Interface edits in a nanobody designed against a Copia-like N-terminal domain protein

A helix-borne histidine, able both to pack against aromatic rings and to form hydrogen bonds, marked the site on the target, a retrotransposon Copia-like N-terminal domain-containing protein from Paxillus involutus ATCC 200175. All structures and binding outcomes described here were computed, not measured.

Target sequence: MSPSDTLRPEEILTGPNNYEIWKVRISAKLRVEKVFGVVSGTDIKPAPSTLITSSDIREWQERDEKAHGIIQIRISDSLLMKTRNEPSSKELLHGVTLVCST

Starting nanobody (VHH) sequence: EVQLQASGGGLVQAGGSLRLSCAASRSISTAYELGWYRQAPGKQRELVASIDFLDVINYPDSVKGRFAISRDNAENTVYLQMNSLKPEDTAVYYCNTRLSARRSFWGQGTQVTVSS

Structure prediction before any mutation:
């Protein structure tokens, strides 16, 4: 693990007080990792068809799982427990948004 | 439970503009997704515009560049600005509020008729 991969305390979402700057930072990280699309909805989960393979669906799932993990390691333990059952990265981010809005 | 009141429809000449409004009975600021849909006779209801809790906006190609969705969280209202209207835009327009991925509520439709 390199020093550039270490998270700083201000990068962890703790509540409404740092939600707005956290949202900017998480969006930037998701773009750098090329997975923002699964959260924003521009990268749509493929439906099975003669043109869509199981590999295409699995690759989308891997991007969603990556986005999910990126979000989870950047939120507090309390927020993680409240949102632990969210099935997708977009639903996880929404759950976090709900908790952090007053 | 959310009650949605859509308004602003009517008859307009091709090339004209209309602005639809959808007033919600409770806060929409953290809604998972807000949307406008339309349904013409004999056709399936289709998405026209959406805006989500990240303020990410989506339009189908048929309306992109002509329609604009917006919201006013203080007034709990979602808008659809429709410009450069065409006869094929004639439909009943519905607003939808998704409070979560699985919980959504529909407003009553408002008729938009575009004459040639």
């Amino acid at each position: 693990m390199s020093p550039s991969d270490t998270l700083r305390p201000e990068e962890i979402l703790t509540g409404p007080n740092n939600y707005e700057i956290w949202k900017v930072r998480i969006s930037a990280k998701l773009r750098v990792e090329k997975v923002f699309g699964v959260v924003s909805g521009t990268d749509i989960k493929p439906a099975p068809s003669t043109l869509i393979t199981s590999s295409d669906i699995r690759e989308w799932q891997e991007r969603d799982e990556k986005a999910h993990g990126i979000i989870q390691i950047r939120i507090s333990d309390s927020l993680l427990m409240k949102t632990r059952n969210e099935p997708s990265s977009k639903e996880l981010l929404h759950g976090v948004t709900l908790v952090c809005s007053t | 439970e959310v009650q949605l009141q859509a308004s602003g429809g009517g008859l307009v000449q091709a090339g004209g503009s209309l602005r639809l409004s959808c007033a919600a009975s409770r806060s929409i600021s953290t809604a998972y997704e807000l949307g406008w849909y339309r349904q013409a006779p004999g056709k399936q209801r289709e998405l026209v515009a959406s805006i989500d809790f990240l303020d990410v906006i989506n339009y189908p190609d048929s309306v992109k560049g002509r329609f604009a969705i917006s919201r006013d969280n203080a007034e709990n209202t979602v808008y659809l600005q429709m410009n450069s209207l065409k006869p094929e835009d004639t439909a009943v327009y519905y607003c939808n509020t998704r409070l979560s991925a699985r919980r959504s509520f529909w407003g009553q439709g408002t008729q938009v008729t575009v004459s040639s």

Residues were numbered sequentially along each chain. In the starting model, that histidine, target H94, hydrogen-bonded to the backbone of binder T30 and Y32 in CDR1. CDR2 met target V39, K90, L93, H94 and T97, and CDR3 reached target E91. Each mutant was built from and compared with the best design so far, termed the parent. All edits refer to the binder.

Mutant 1. The combination T30V, F53I and A101L was predicted to be strongly deleterious. In the parent, binder F53 lay against target K90, L93, H94 and T97, and binder A101 against target E91, but the mutant could not be placed reliably. Isoleucine may have been a poor substitute for a flat ring spread across the helix, although the other edits could also have contributed.

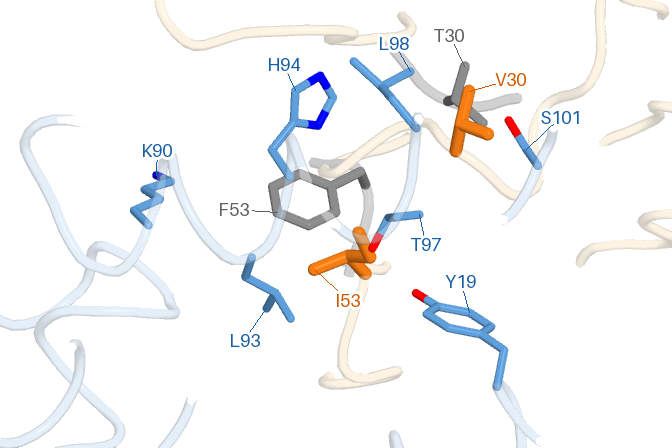
Edits F53I and T30V near target K90, L93, H94 and T97, with old side chains in gray, new ones in orange and target residues in blue. Here and below, any dashes link polar atoms that lie close in one sampled model; the description keeps to bonds found in a majority of the models.

Mutant 2. With Y32F, D52Y, S100H and A101P, the design scored far below the parent. Binder Y32 had rested on target K90, E91 and H94, while binder D52 formed a salt bridge with that lysine. The edits removed the Y32 hydroxyl and the D52 charge and put a rigid proline beside target E91. No dependable binding mode remained to show which change mattered most.

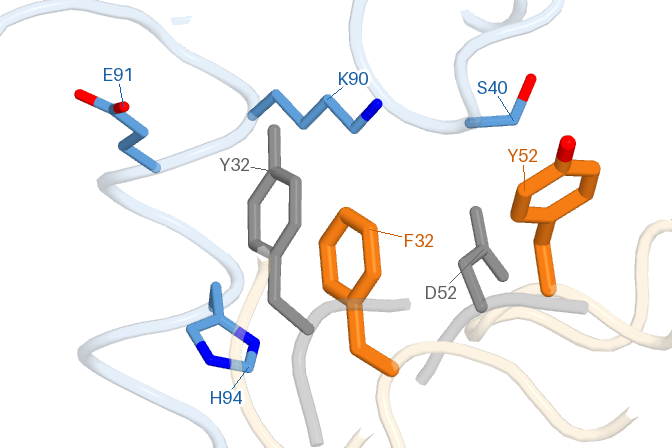
Edits Y32F and D52Y with target S40, K90, E91 and H94.

Mutant 3. The modelled interface deteriorated sharply with T30E, Y32H and D52W. These positions had supplied the backbone hydrogen bonds to target H94 and the salt bridge to target K90, and the nanobody's position now became uncertain. Histidine may have covered the helix less well than tyrosine, or tryptophan may have crowded the space left by aspartate.

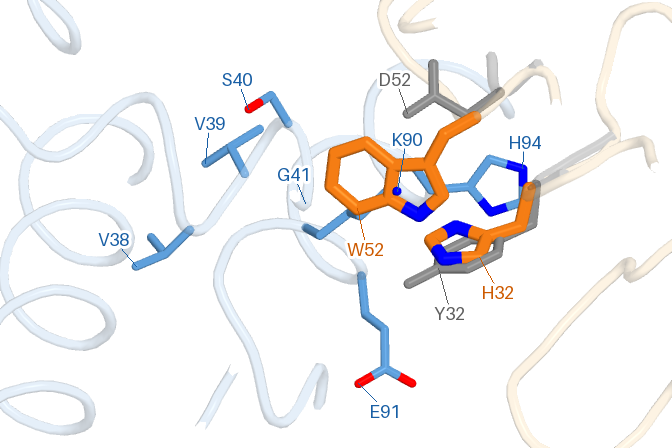
Edits Y32H and D52W, laid onto the parent's pose, near target V39, S40, K90 and H94.

Mutant 4. Together, Y32T, F53K and V56Q were predicted to destabilize the complex severely. Both aromatic rings next to target H94 were removed, and no credible arrangement emerged. The new lysine would also have brought positive charge near target K90 and the nonpolar L93. Binder V56 had only grazed target S40, making its replacement a less likely cause.

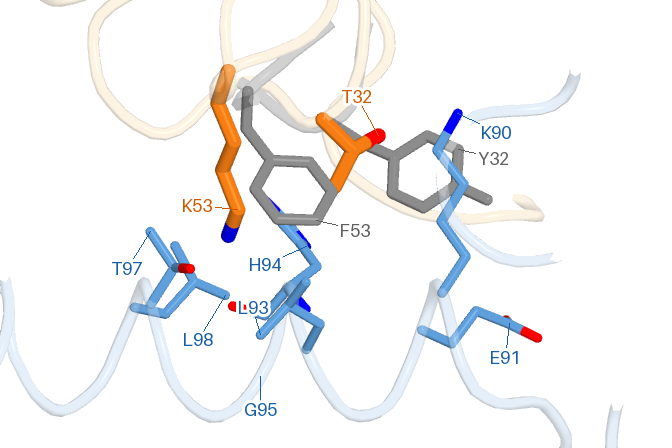
Edits F53K and Y32T, superimposed on the parent's pose, with target K90, E91, L93 and H94.

Mutant 5. A design carrying F53T, V56F, N58S and S100G scored far below the parent. Its placement was unresolved. Of the replaced residues, only F53 had made substantial contact: V56 and S100 had brushed target S40 and H94, respectively, and N58 had no lasting partner. Exchanging the phenyl ring for a small polar side chain was therefore the simplest explanation, though it was not tested alone.

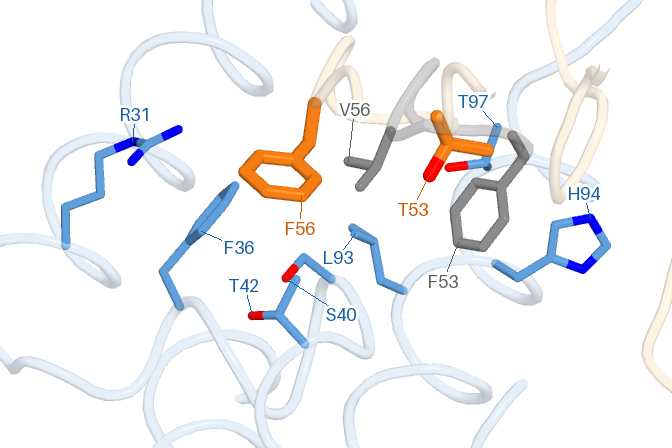
Edits F53T and V56F near target F36, S40, L93 and H94.

Mutant 6. The pair V56T and L99P was predicted to be beneficial. Before and after, binder position 56 made only marginal contact with target S40, as did position 99 with target H94, so the contacts did not explain the gain. Threonine may have suited its polar neighbour, or proline may have restrained CDR3. This mutant became the parent.

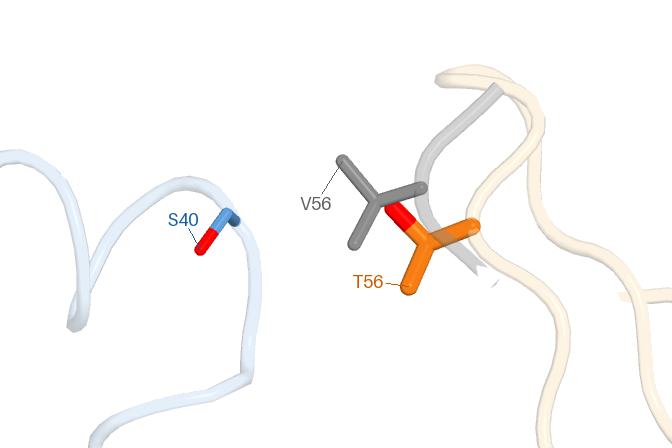
Edit V56T beside target S40.

Mutant 7. Introducing T30I and P99F caused the modelled interface to deteriorate. Binder I30 kept the backbone hydrogen bond to target H94 and extended threonine's packing on target L98 to T97 and S101. Binder F99 merely skimmed target H94 and L98. The added contact brought no net benefit, perhaps because isoleucine covered polar hydroxyls or because the proline's restraint was lost.

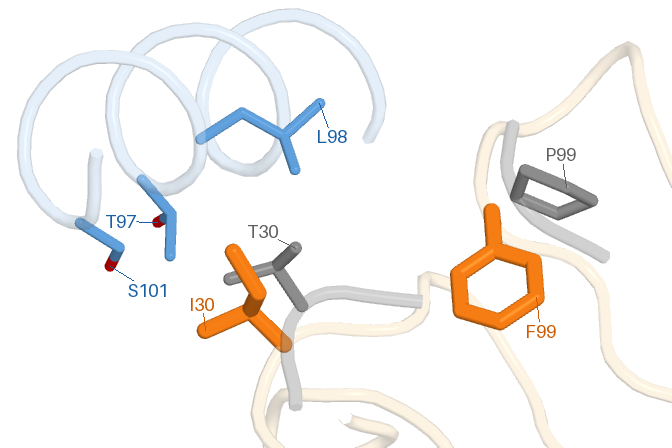
Edits T30I and P99F with target T97, L98 and S101.

Mutant 8. The edits A31S and N58L were predicted to be neutral. Serine at binder position 31 touched target H94 as lightly as alanine had, and neither residue at position 58 engaged the target consistently. Both positions appeared peripheral, and the parent was retained.

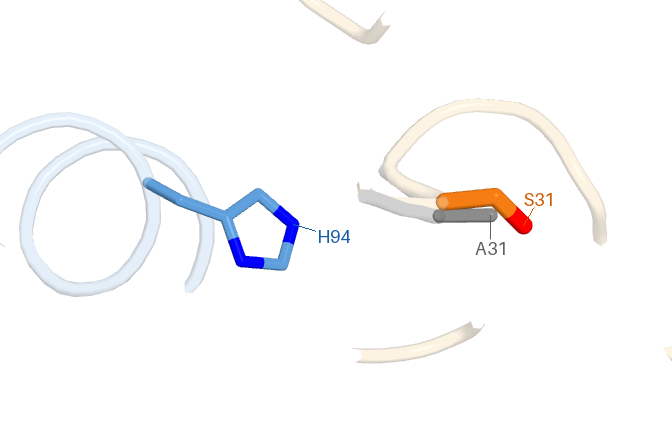
Edit A31S beside target H94.

Mutant 9. With T30N, N58L and A101S, the design scored about level with the parent. Binder N30 preserved the backbone hydrogen bond to target H94 but gave up contact with target L98. Binder S101 added a hydrogen bond to target E91, binder L58 reached target T42, and binder D52 gained packing against target K90. Gains and losses may have cancelled, and the edits were not carried forward.

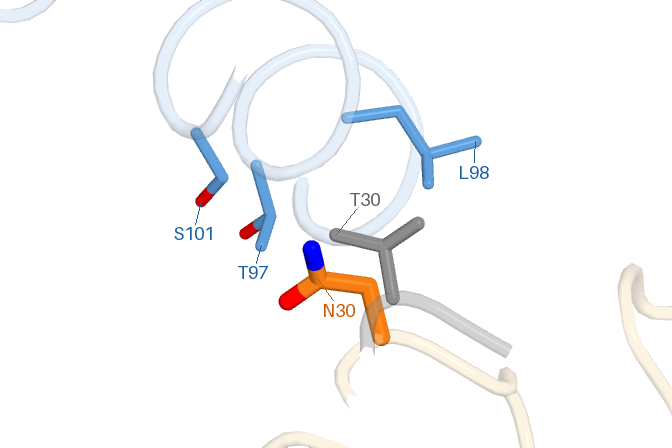
Edit T30N near target T97, L98 and S101.

Mutant 10. The set T30E, A31E, T56I and R102Q was predicted to destabilize the complex. The nanobody shifted, and the salt bridge from binder R102 to target E91 gave way to a hydrogen bond from glutamine. Binder E30 gained contact with target S101 and binder I56 pressed against target S40, while binder E31 remained marginal. Adding two acids and removing a base may have been unfavorable near the acidic target E91.

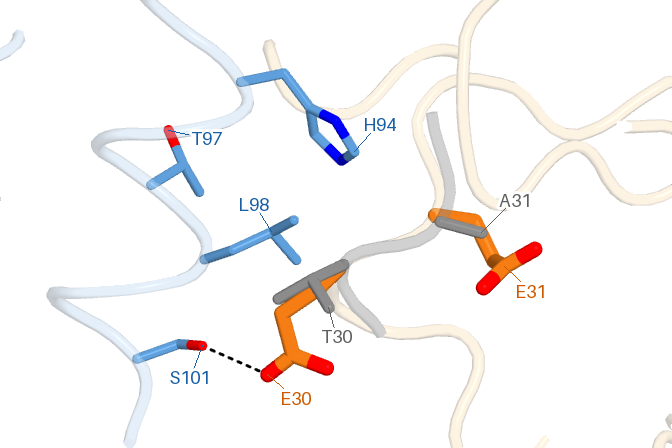
Edits T30E and A31E with target H94, T97, L98 and S101.

Mutant 11. The modelled interface improved with D52N, S100T and A101S. Binder position 52 traded its salt bridge with target K90 for a hydrogen bond to the backbone of target S40; unlike a carboxylate, an amide can donate as well as accept such bonds. Binder S101 kept alanine's packing on target E91 and added a hydrogen bond, while binder T100 stayed at the fringe of target H94. Because A101S had also appeared in the neutral mutant 9, D52N was a plausible contributor, but it was not isolated. All three edits entered the parent.

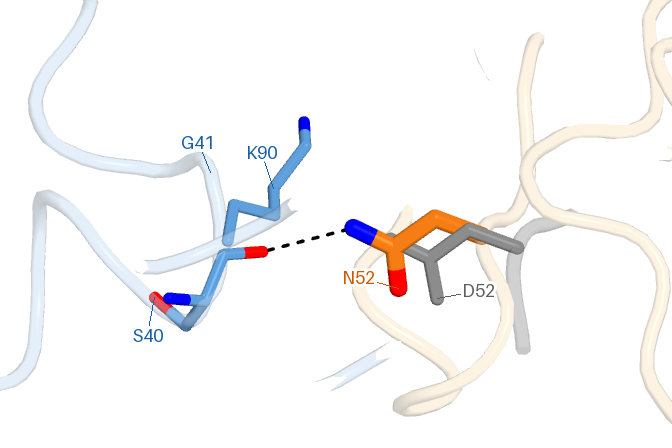
Edit D52N among target S40, G41 and K90.

Mutant 12. After A31S and R98K, the modelled interface was essentially unchanged. Binder position 31 again only grazed target H94, and neither arginine nor lysine at binder position 98 held a persistent contact. These conservative edits apparently had little to act on and were not kept.

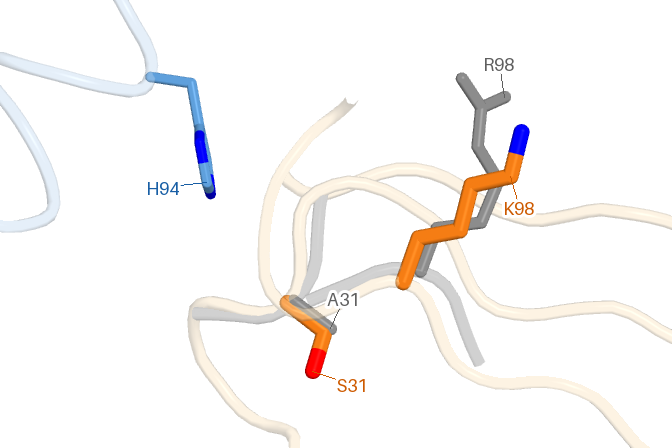
Edits A31S and R98K with target H94.

Mutant 13. Combining T30S, Y32D and P99F was predicted to be highly deleterious. No trustworthy pose was obtained. Aspartate lacked the ring that had spanned target K90, E91 and H94, and would have placed negative charge near that glutamate. This seemed the likeliest cause, although P99F had also featured in the unfavorable mutant 7.

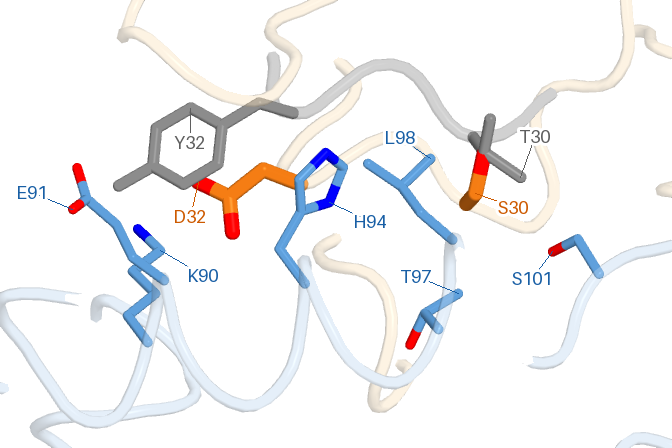
Edits T30S and Y32D near target K90, E91, H94 and L98.

Mutant 14. The double edit Y32P and F53Y scored far below the parent. The model no longer settled on a reliable orientation. Proline removed the aromatic ring and the backbone NH at a position whose main chain had bonded to target H94. Tyrosine kept a ring at binder position 53 but added a hydroxyl near the nonpolar target L93. Either change could have been responsible.

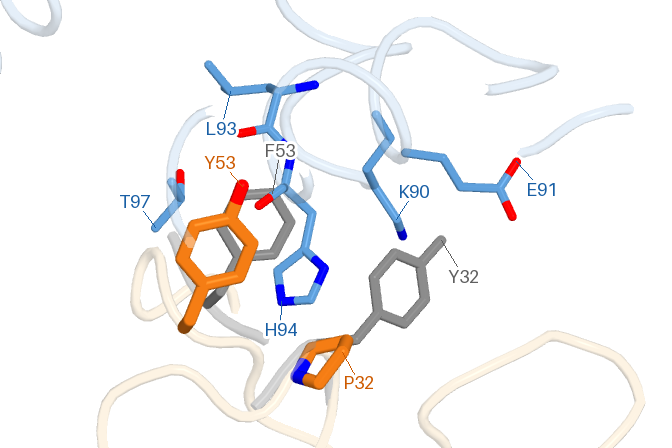
Edits F53Y and Y32P, laid onto the parent's pose, with target K90, E91, L93 and H94.

Mutant 15. Together, T30N, A31S, L54M and R98K were predicted to stabilize the complex. Binder N30 retained the backbone hydrogen bond to target H94 and formed another hydrogen bond with target S101. Whereas binder L54 had lain against target V39 and L93, the longer, more flexible methionine reached target F36, S40 and L93. A31S and R98K altered no contacts and had been neutral in mutant 12, which pointed to T30N, L54M or both. This mutant became the parent.

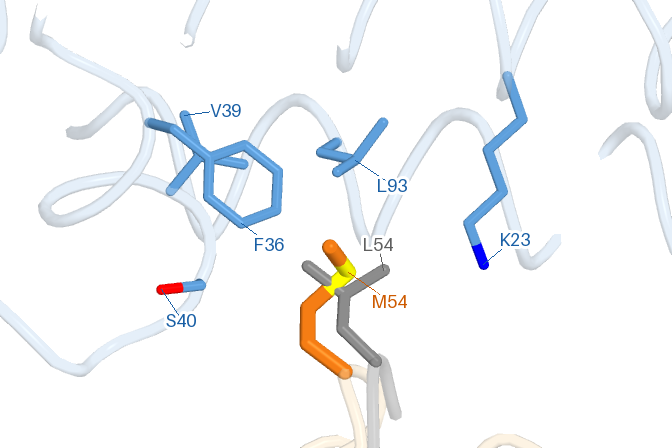
Edit L54M among target K23, F36, V39, S40 and L93.

Mutant 16. With N30L, T56Y and R102Y, the modelled interface deteriorated greatly. Binder L30 lay against target L98 and S101 but lost the hydrogen bond to the latter. Binder T56 had by now bonded to the backbone of target S40; tyrosine instead bonded to target S27 and covered target F36, V39 and S40. Binder Y102 lost arginine's faint contact with the target loop from N85 to P87. As the nanobody shifted, its M54 left target F36 and S40, and its N52 switched from the backbone of target S40 to that of V39. New contacts, including a salt bridge from binder E33 to target K90, did not compensate. The bulky Y56 may have displaced M54 from its patch.

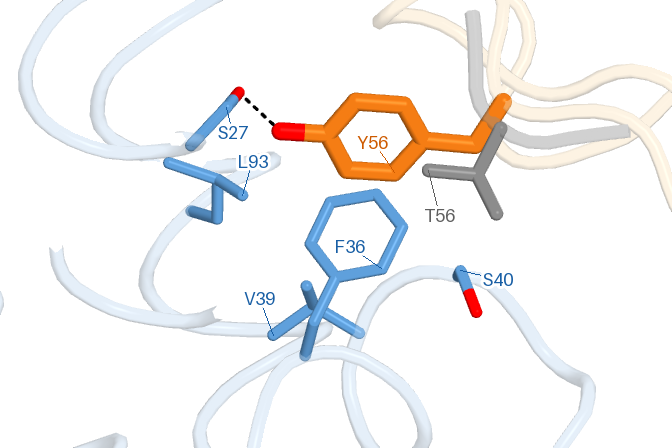
Edit T56Y, with the parent laid onto the mutant's pose, near target S27, F36, V39 and S40.

Mutant 15 was the best design overall and scored far above the starting nanobody, with a confidently predicted interface. It carried T30N, A31S, D52N, L54M, V56T, R98K, L99P, S100T and A101S.

Final sequence: EVQLQASGGGLVQAGGSLRLSCAASRSISNSYELGWYRQAPGKQRELVASINFMDTINYPDSVKGRFAISRDNAENTVYLQMNSLKPEDTAVYYCNTKPTSRRSFWGQGTQVTVSS

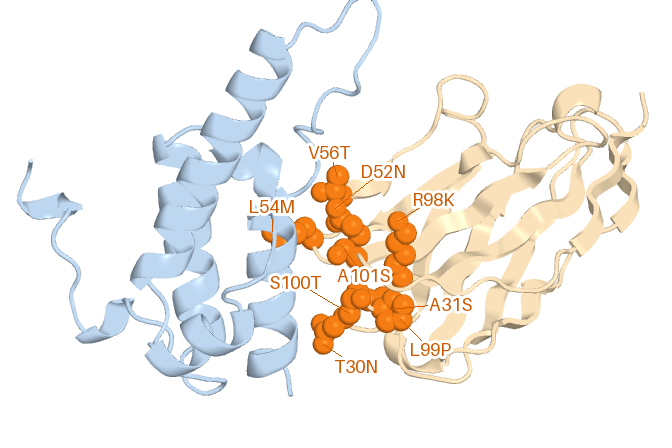
The final complex, with the target in pale blue, the binder in pale orange and side chains that differ from the start as orange spheres.

The predictions favored a binder with an aromatic core on the target helix: Y32 against target K90, E91 and H94, and F53 against target K90, L93 and H94, supported by CDR1 backbone hydrogen bonds to the same histidine. Beside this core, they favored a flexible hydrophobic side chain, M54, reaching target F36 and L93. The rim was best served by small, uncharged hydrogen-bonding residues: binder N30 to target S101, binder N52 and T56 to the backbone of target S40, and binder S101 to target E91.

The clearest change to avoid was replacing binder Y32 or F53, since every mutant that did so lost a reliable pose. Aromatic residues at binder positions 52 or 56, aliphatic or acidic residues at 30, and phenylalanine in place of P99 also appeared only in mutants predicted to be deleterious, some of which had gained contacts. Because edits were always made in groups, each of these positional preferences remained an inference.